Side-chain changes in a nanobody directed at ribosomal protein uL24

The target was the bacterial large ribosomal subunit protein uL24.

Target sequence: MKLHKNDTIKVLSGDDKGRTGKVTRLYPKENKVLVDGLNTYKKHLKNQSDQDSGGVVTLSRPLHVSKLQLICPQCHKPTRVTYSGTGSSKVRLCSKCHKPLTITTPKKTKK

Starting nanobody, numbered sequentially: EVQLVESGGGLVQPGGSLTLSCAASGSSFSSYLMAWYRQAPGKKRELVAGINIYVGTGYMDSVKGRFTISRDNAKNSVYLQMNSLRAEDTAVYYCAAADASSLSNSYWGQGTLVTVSS

Structure prediction before any mutation:
């Protein structure tokens, strides 16, 4: 899957068009990703007994990747994924600035 | 059929934290929408938080930013992290499960008491 957890995406079509968000979970078999606050619905959890008042929560559903565009974390532009390397050393690159799309947090420096 | 057992309740001072756990027995836990409810003395049981099969979460307004629902499908468990507790959070907390095709909660735990008092 081209998208990874923690990528920033922009929605291209549908009810969330123009909105951005961060990917929190991947669903590779379905080509979908979960983004908090996007593709939401209200779930009414109905009473099962007289003791319950019930209630409503707003929950997110996964979005299909065809509706999404990756935002490069380095140049901050909408971009496509290109690759450098082969096999397990394959790295995702921004098609516009050619920098890695995964930003690695520096390790704690000893001393 | 699913049996639900809550734990983690207790006495805590205002501003304190507790983590509630709900262990589910039975198959197909990953196919249920899970929720936490609470019932204060003399009041109806109210929905606190929900988490769907996609791990999308939702909360009632009064607990947003203070409570966090999570699930671990490998352990058949759902959790409620409660921070910045207030006296108004005092209640018996119930875990509930709804089948994805159901409009209502199908299974309930027995509850765990949370008391927020100085």

Every structure and every effect on binding described here was computed rather than measured, reflecting how a prediction judged the interface.

The first step introduced I53→F/G58→Q/Y107→A, and next to the starting nanobody this variant was predicted to bind far worse. In CDR2, I53 had only grazed target Y27, and G58 had lain lightly against the target strand from V57 to L59. Y107, in CDR3, had no lasting partner. The variant could not be placed reliably on the target, and the loss could not be assigned to any one mutation. The starting design remained the current lead.

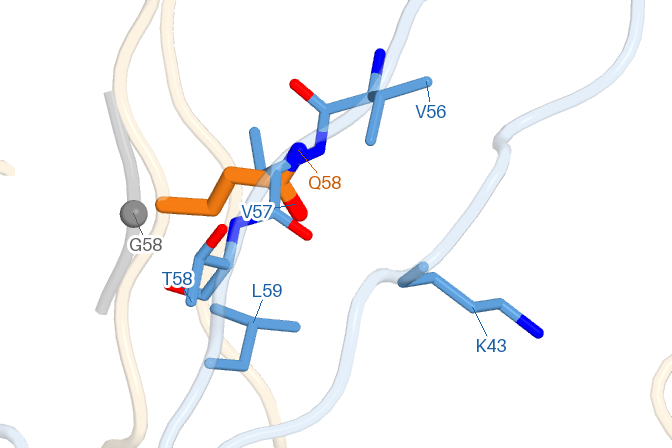
G58→Q is overlaid on the earlier pose, with the old side chain gray, the new one orange, and target K43 and V56 to L59 blue. Here and below, any dashes link polar atoms that lie close in one sampled model; a bond that most other predictions lack is treated as absent in the text.

When I51→F/T57→E/N105→L was introduced, predicted binding declined sharply. The CDR2 residues I51 and T57 had both brushed target L59, while N105 in CDR3 had made a backbone hydrogen bond to target Q48. No dependable binding geometry emerged. Added bulk or charge beside the leucine may have been unwelcome, although the CDR3 change could equally have contributed.

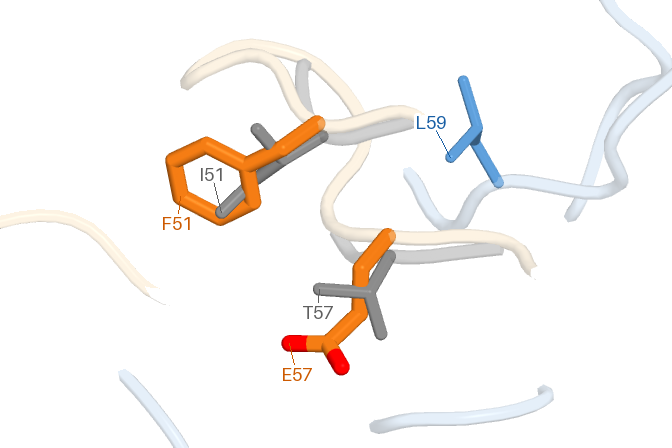
T57→E and I51→F are overlaid on the earlier pose beside target L59.

For modelled binding, V55→I/S106→F was harmful. V55 in CDR2 had rested against target R25, and S106 in CDR3 had just reached target Q48. Both replacements added hydrophobic bulk near polar side chains, but the variant's placement was too uncertain to show whether either caused crowding.

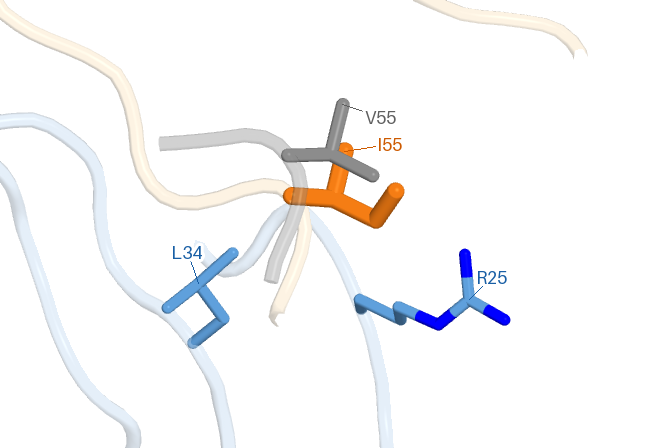
V55→I is shown with target R25 and L34.

With G58→F alone, affinity was expected to decrease. Glycine had let this part of CDR2 lie beside target V57, T58 and L59 with no side chain in between. A phenyl ring might seem a good partner for valine and leucine, yet no convincing complex resulted, suggesting that there was too little room for it.

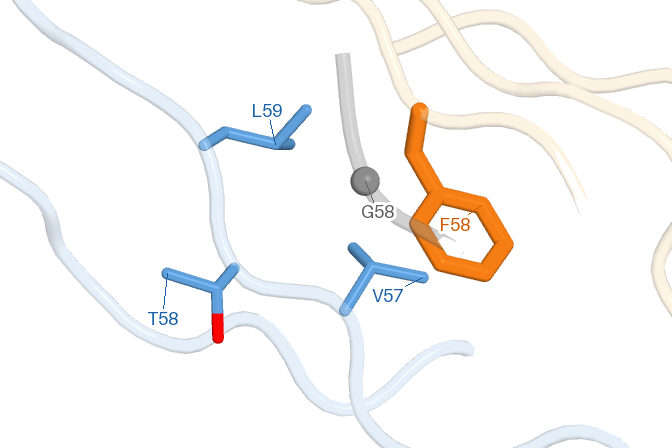
G58→F is shown beside target V57, T58 and L59.

The A98→Q variant had a higher predicted affinity than the starting design. Alanine at this CDR3 position had made no consistent contact, whereas the longer glutamine formed a hydrogen bond to target K43. An amide oxygen is a natural acceptor for a lysine ammonium group, and this bond plausibly outweighed the accompanying loss of packing between nanobody Y54 and target Y27. The variant became the current lead.

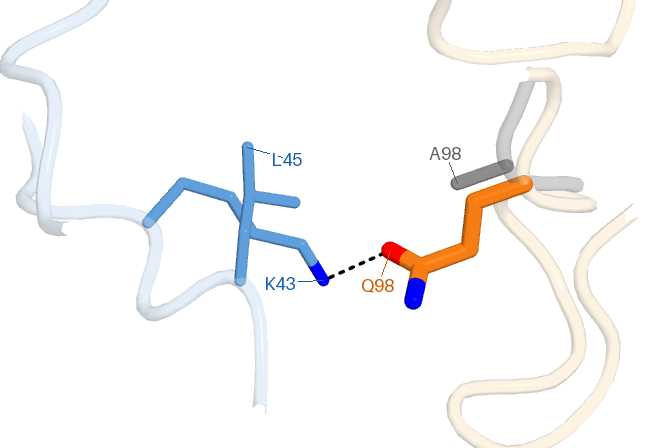
A98→Q is shown with target K43 and L45.

For G58→F, now made in the presence of Q98, computed affinity declined steeply. Once again, replacing the glycine beside target V57 to L59 left no trustworthy arrangement of the two proteins. The glutamine in CDR3 evidently did not compensate for a ring at this position.

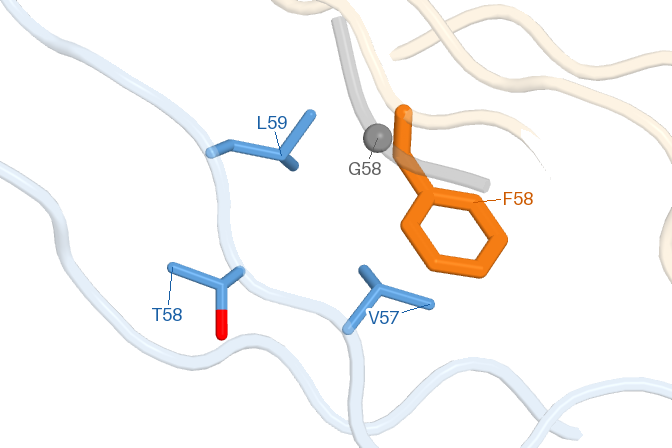
G58→F is shown in the Q98 design near target V57, T58 and L59.

Compared with the current lead, N52→D/Y54→H/Q98→A was predicted to bind much more weakly. N52 in CDR2 had hydrogen bonded to target Y41 and the backbone of S60, while leaning on L59. Nanobody Y54 had made a backbone hydrogen bond to target Y27 and covered R61 and P62. The step altered both residues and also removed the glutamine that bonded to target K43. With no reliable model of the complex, these effects could not be separated.

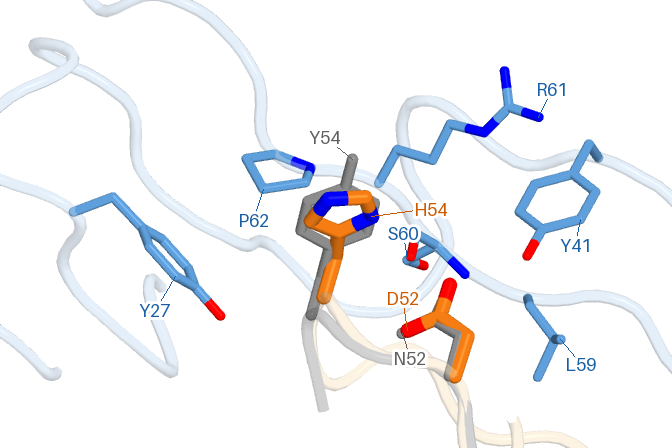
Y54→H and N52→D are overlaid on the earlier pose among target Y27, Y41 and L59 to P62.

When G50→P/Y54→F/G58→R was introduced into the current lead, modelled binding fell heavily. Both CDR2 glycines had been in slight contact with target L59, and the variant found no well-defined position. Proline restricts the backbone and arginine demands space, so either seemed a likelier cause than the loss of the Y54 hydroxyl, though none was tested alone.

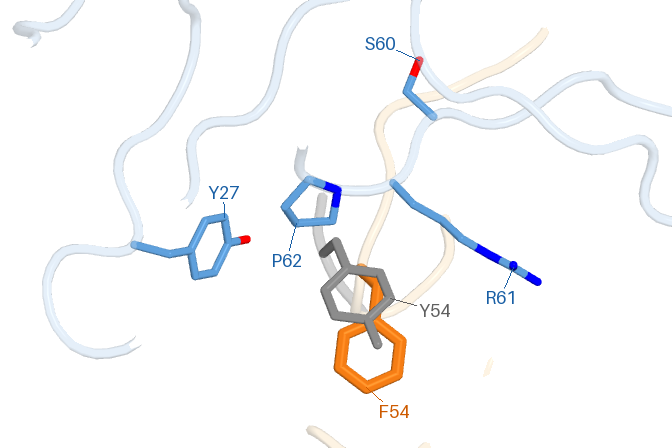
Y54→F is overlaid on the earlier pose with target Y27, S60, R61 and P62.

The mutation G56→N was detrimental to predicted binding. This CDR2 glycine had skimmed target L34, L59 and S60. Asparagine hydrogen bonded to target D36 and the S60 backbone and settled against L59 and S60, while nanobody Y54 regained its packing on target Y27. These added contacts did not explain the result. Burying a polar amide or straining the loop may have cost more than they returned.

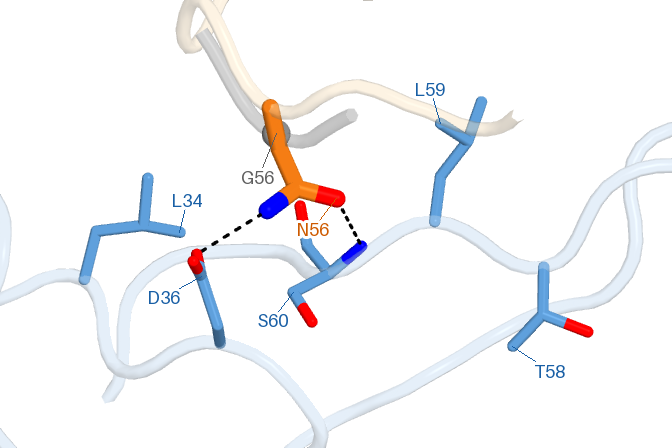
G56→N is shown with target L34, D36, L59 and S60.

With G56→S/S104→Y, affinity was expected to increase. Serine fitted against target L34 and S60 and hydrogen bonded to the S60 backbone, as the larger asparagine had done. In CDR3, tyrosine replaced a serine that had no stable partner and lay against target Q48. Elsewhere, nanobody Y54 recovered its packing on target Y27, and framework W108 met target N47. Either mutation could have supplied the benefit, and both were carried forward with Q98 as the current lead.

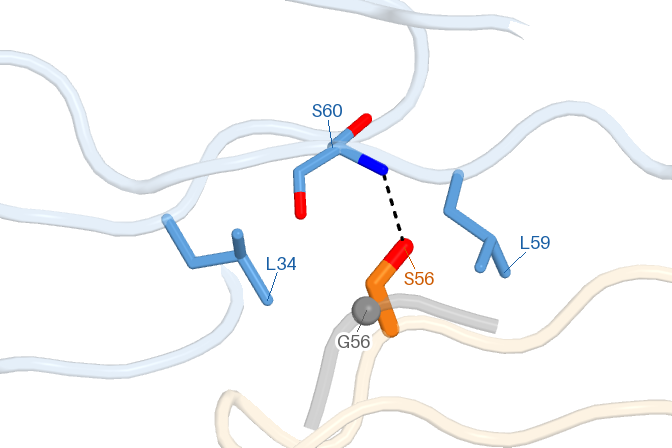
G56→S is shown with target L34, L59 and S60.

The A35→I/N52→R variant had a far lower computed affinity than the current lead. A35 in CDR1 had only approached target L45, while N52 had bridged target Y41 and the S60 backbone. The new complex was too uncertain to interpret. A long, charged arginine would probably struggle to reproduce the short amide's bonds, and isoleucine may have added crowding.

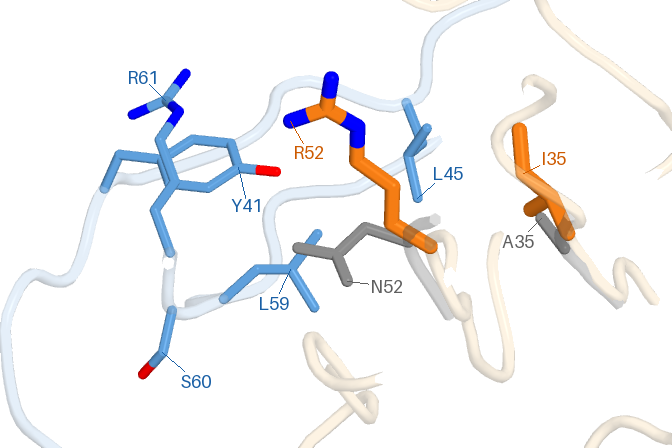
N52→R and A35→I are overlaid on the earlier pose with target Y41, L45, L59 and S60.

For S56→I, predicted affinity dropped greatly, and the nanobody lost its well-defined placement. The mutation put a branched hydrocarbon where serine had nestled against target L34 and S60 and bonded to the backbone. Taken with the asparagine result, this suggested a site that accommodated glycine or serine but little that was larger, whether polar or not.

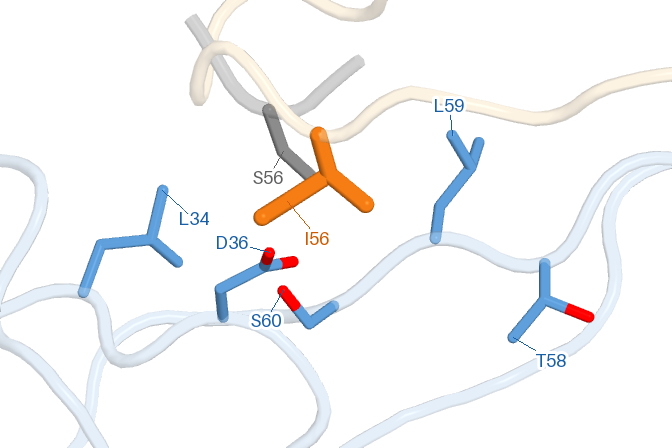
S56→I is shown with target L34, D36, L59 and S60.

Next to the current lead, N52→D/Y54→H was predicted to bind far worse, even though Q98 was retained this time. No credible geometry was obtained. Aspartate keeps the shape of asparagine but trades its hydrogen bond donor for a negative charge, which may have upset the bonds to target Y41 and S60. Histidine offered target Y27, R61 and P62 a smaller, more polar ring. The share of each remained unknown.

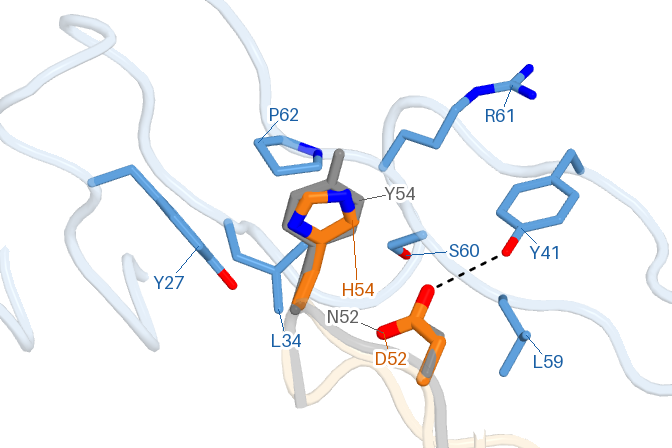
Y54→H and N52→D are shown among target Y27, Y41, S60, R61 and P62.

When L33→F/Y54→F/L103→Y was introduced, modelled binding improved. In CDR1, F33 kept the leucine's contacts with target K43 and L45 and extended to L59. F54 preserved the backbone hydrogen bond to target Y27 and the packing against Y27, R61 and P62, so the tyrosine hydroxyl appeared dispensable. In CDR3, Y103 reached target K46 where leucine had found no regular partner, and neighboring Y104 joined it there. A hydrogen bond from nanobody Y37 to the backbone of target L45 was lost. The broader aromatic coverage probably helped, though no single mutation could be credited, and all three entered the current lead.

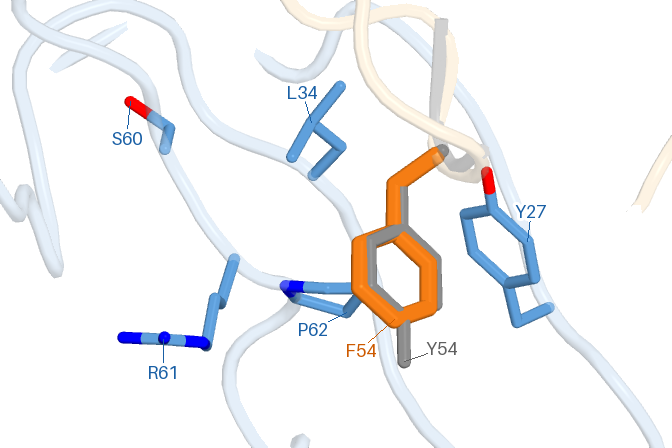
Y54→F is shown with target Y27, L34, R61 and P62.

For predicted binding, F33→S/T57→L was very harmful. Serine gave up the ring's contacts with target K43, L45 and L59, while leucine at position 57 touched target T58 and L59 as faintly as threonine had. In the framework, Y37 gained packing on target L45 and L47 on target V56 and V57, but M60 parted from target G55. Uncovering the nonpolar patch beneath F33 was the likeliest cause of the decline.

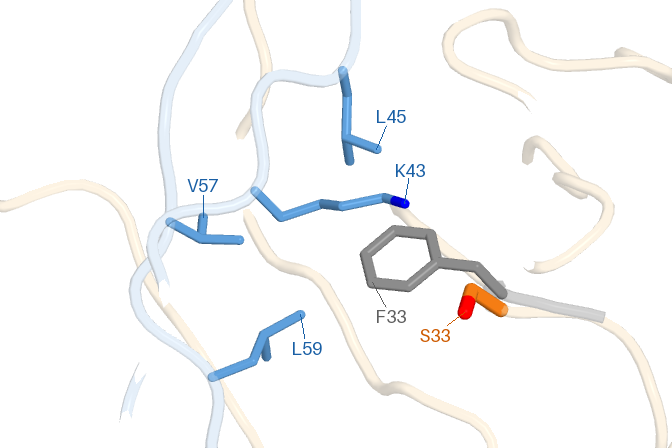
F33→S is shown with target K43, L45, V57 and L59.

With Y104→E, affinity was expected to stay about the same. The tyrosine had lain along the target loop at K46, N47 and Q48, whereas glutamate held no persistent contact, even with the nearby lysine. That packing therefore seemed to contribute little in this design, and the current lead was kept with its tyrosine.

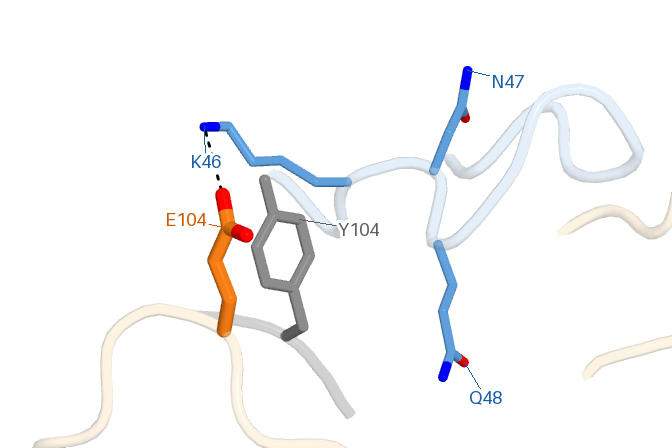
Y104→E is shown with target K46, N47 and Q48.

The best design of the series thus carried L33→F/Y54→F/G56→S/A98→Q/L103→Y/S104→Y. It was predicted to bind far better than the starting nanobody, although confidence in its modelled interface was only moderate.

Final sequence: EVQLVESGGGLVQPGGSLTLSCAASGSSFSSYFMAWYRQAPGKKRELVAGINIFVSTGYMDSVKGRFTISRDNAKNSVYLQMNSLRAEDTAVYYCAAQDASSYYNSYWGQGTLVTVSS

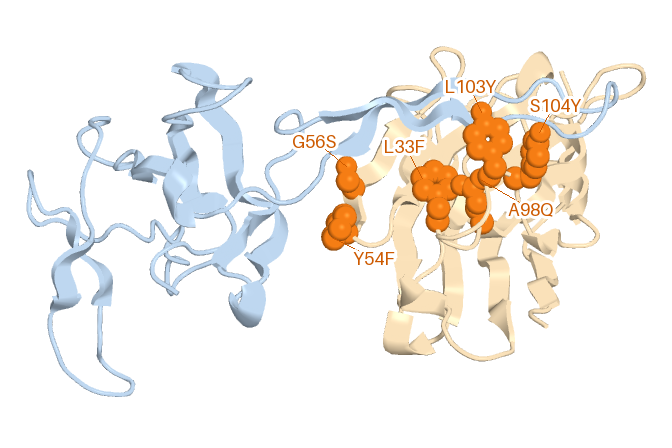
The whole final complex is shown with the target pale blue, the nanobody pale orange, and the side chains that differ from the start as orange spheres.

Against this target, the predictions favored a large hydrophobic residue at nanobody position 33, over target K43, L45 and L59, and a glutamine at 98 to hydrogen bond with target K43. In CDR2 they favored asparagine at 52 for target Y41 and S60, a six-membered aromatic ring at 54 against target Y27, R61 and P62, and a small residue such as serine at 56. Tyrosines at 103 and 104 covered the target loop from K46 to Q48, though the second was replaceable. Framework K44 and R45 held target Q51 to S53, including a salt bridge from R45 to target D52, but were never varied. The clearest things to avoid were asparagine or isoleucine at 56 and bulk in place of G58. On the weaker evidence of combined mutations, the predictions also disfavored a charge at 52 and a small polar residue at 33.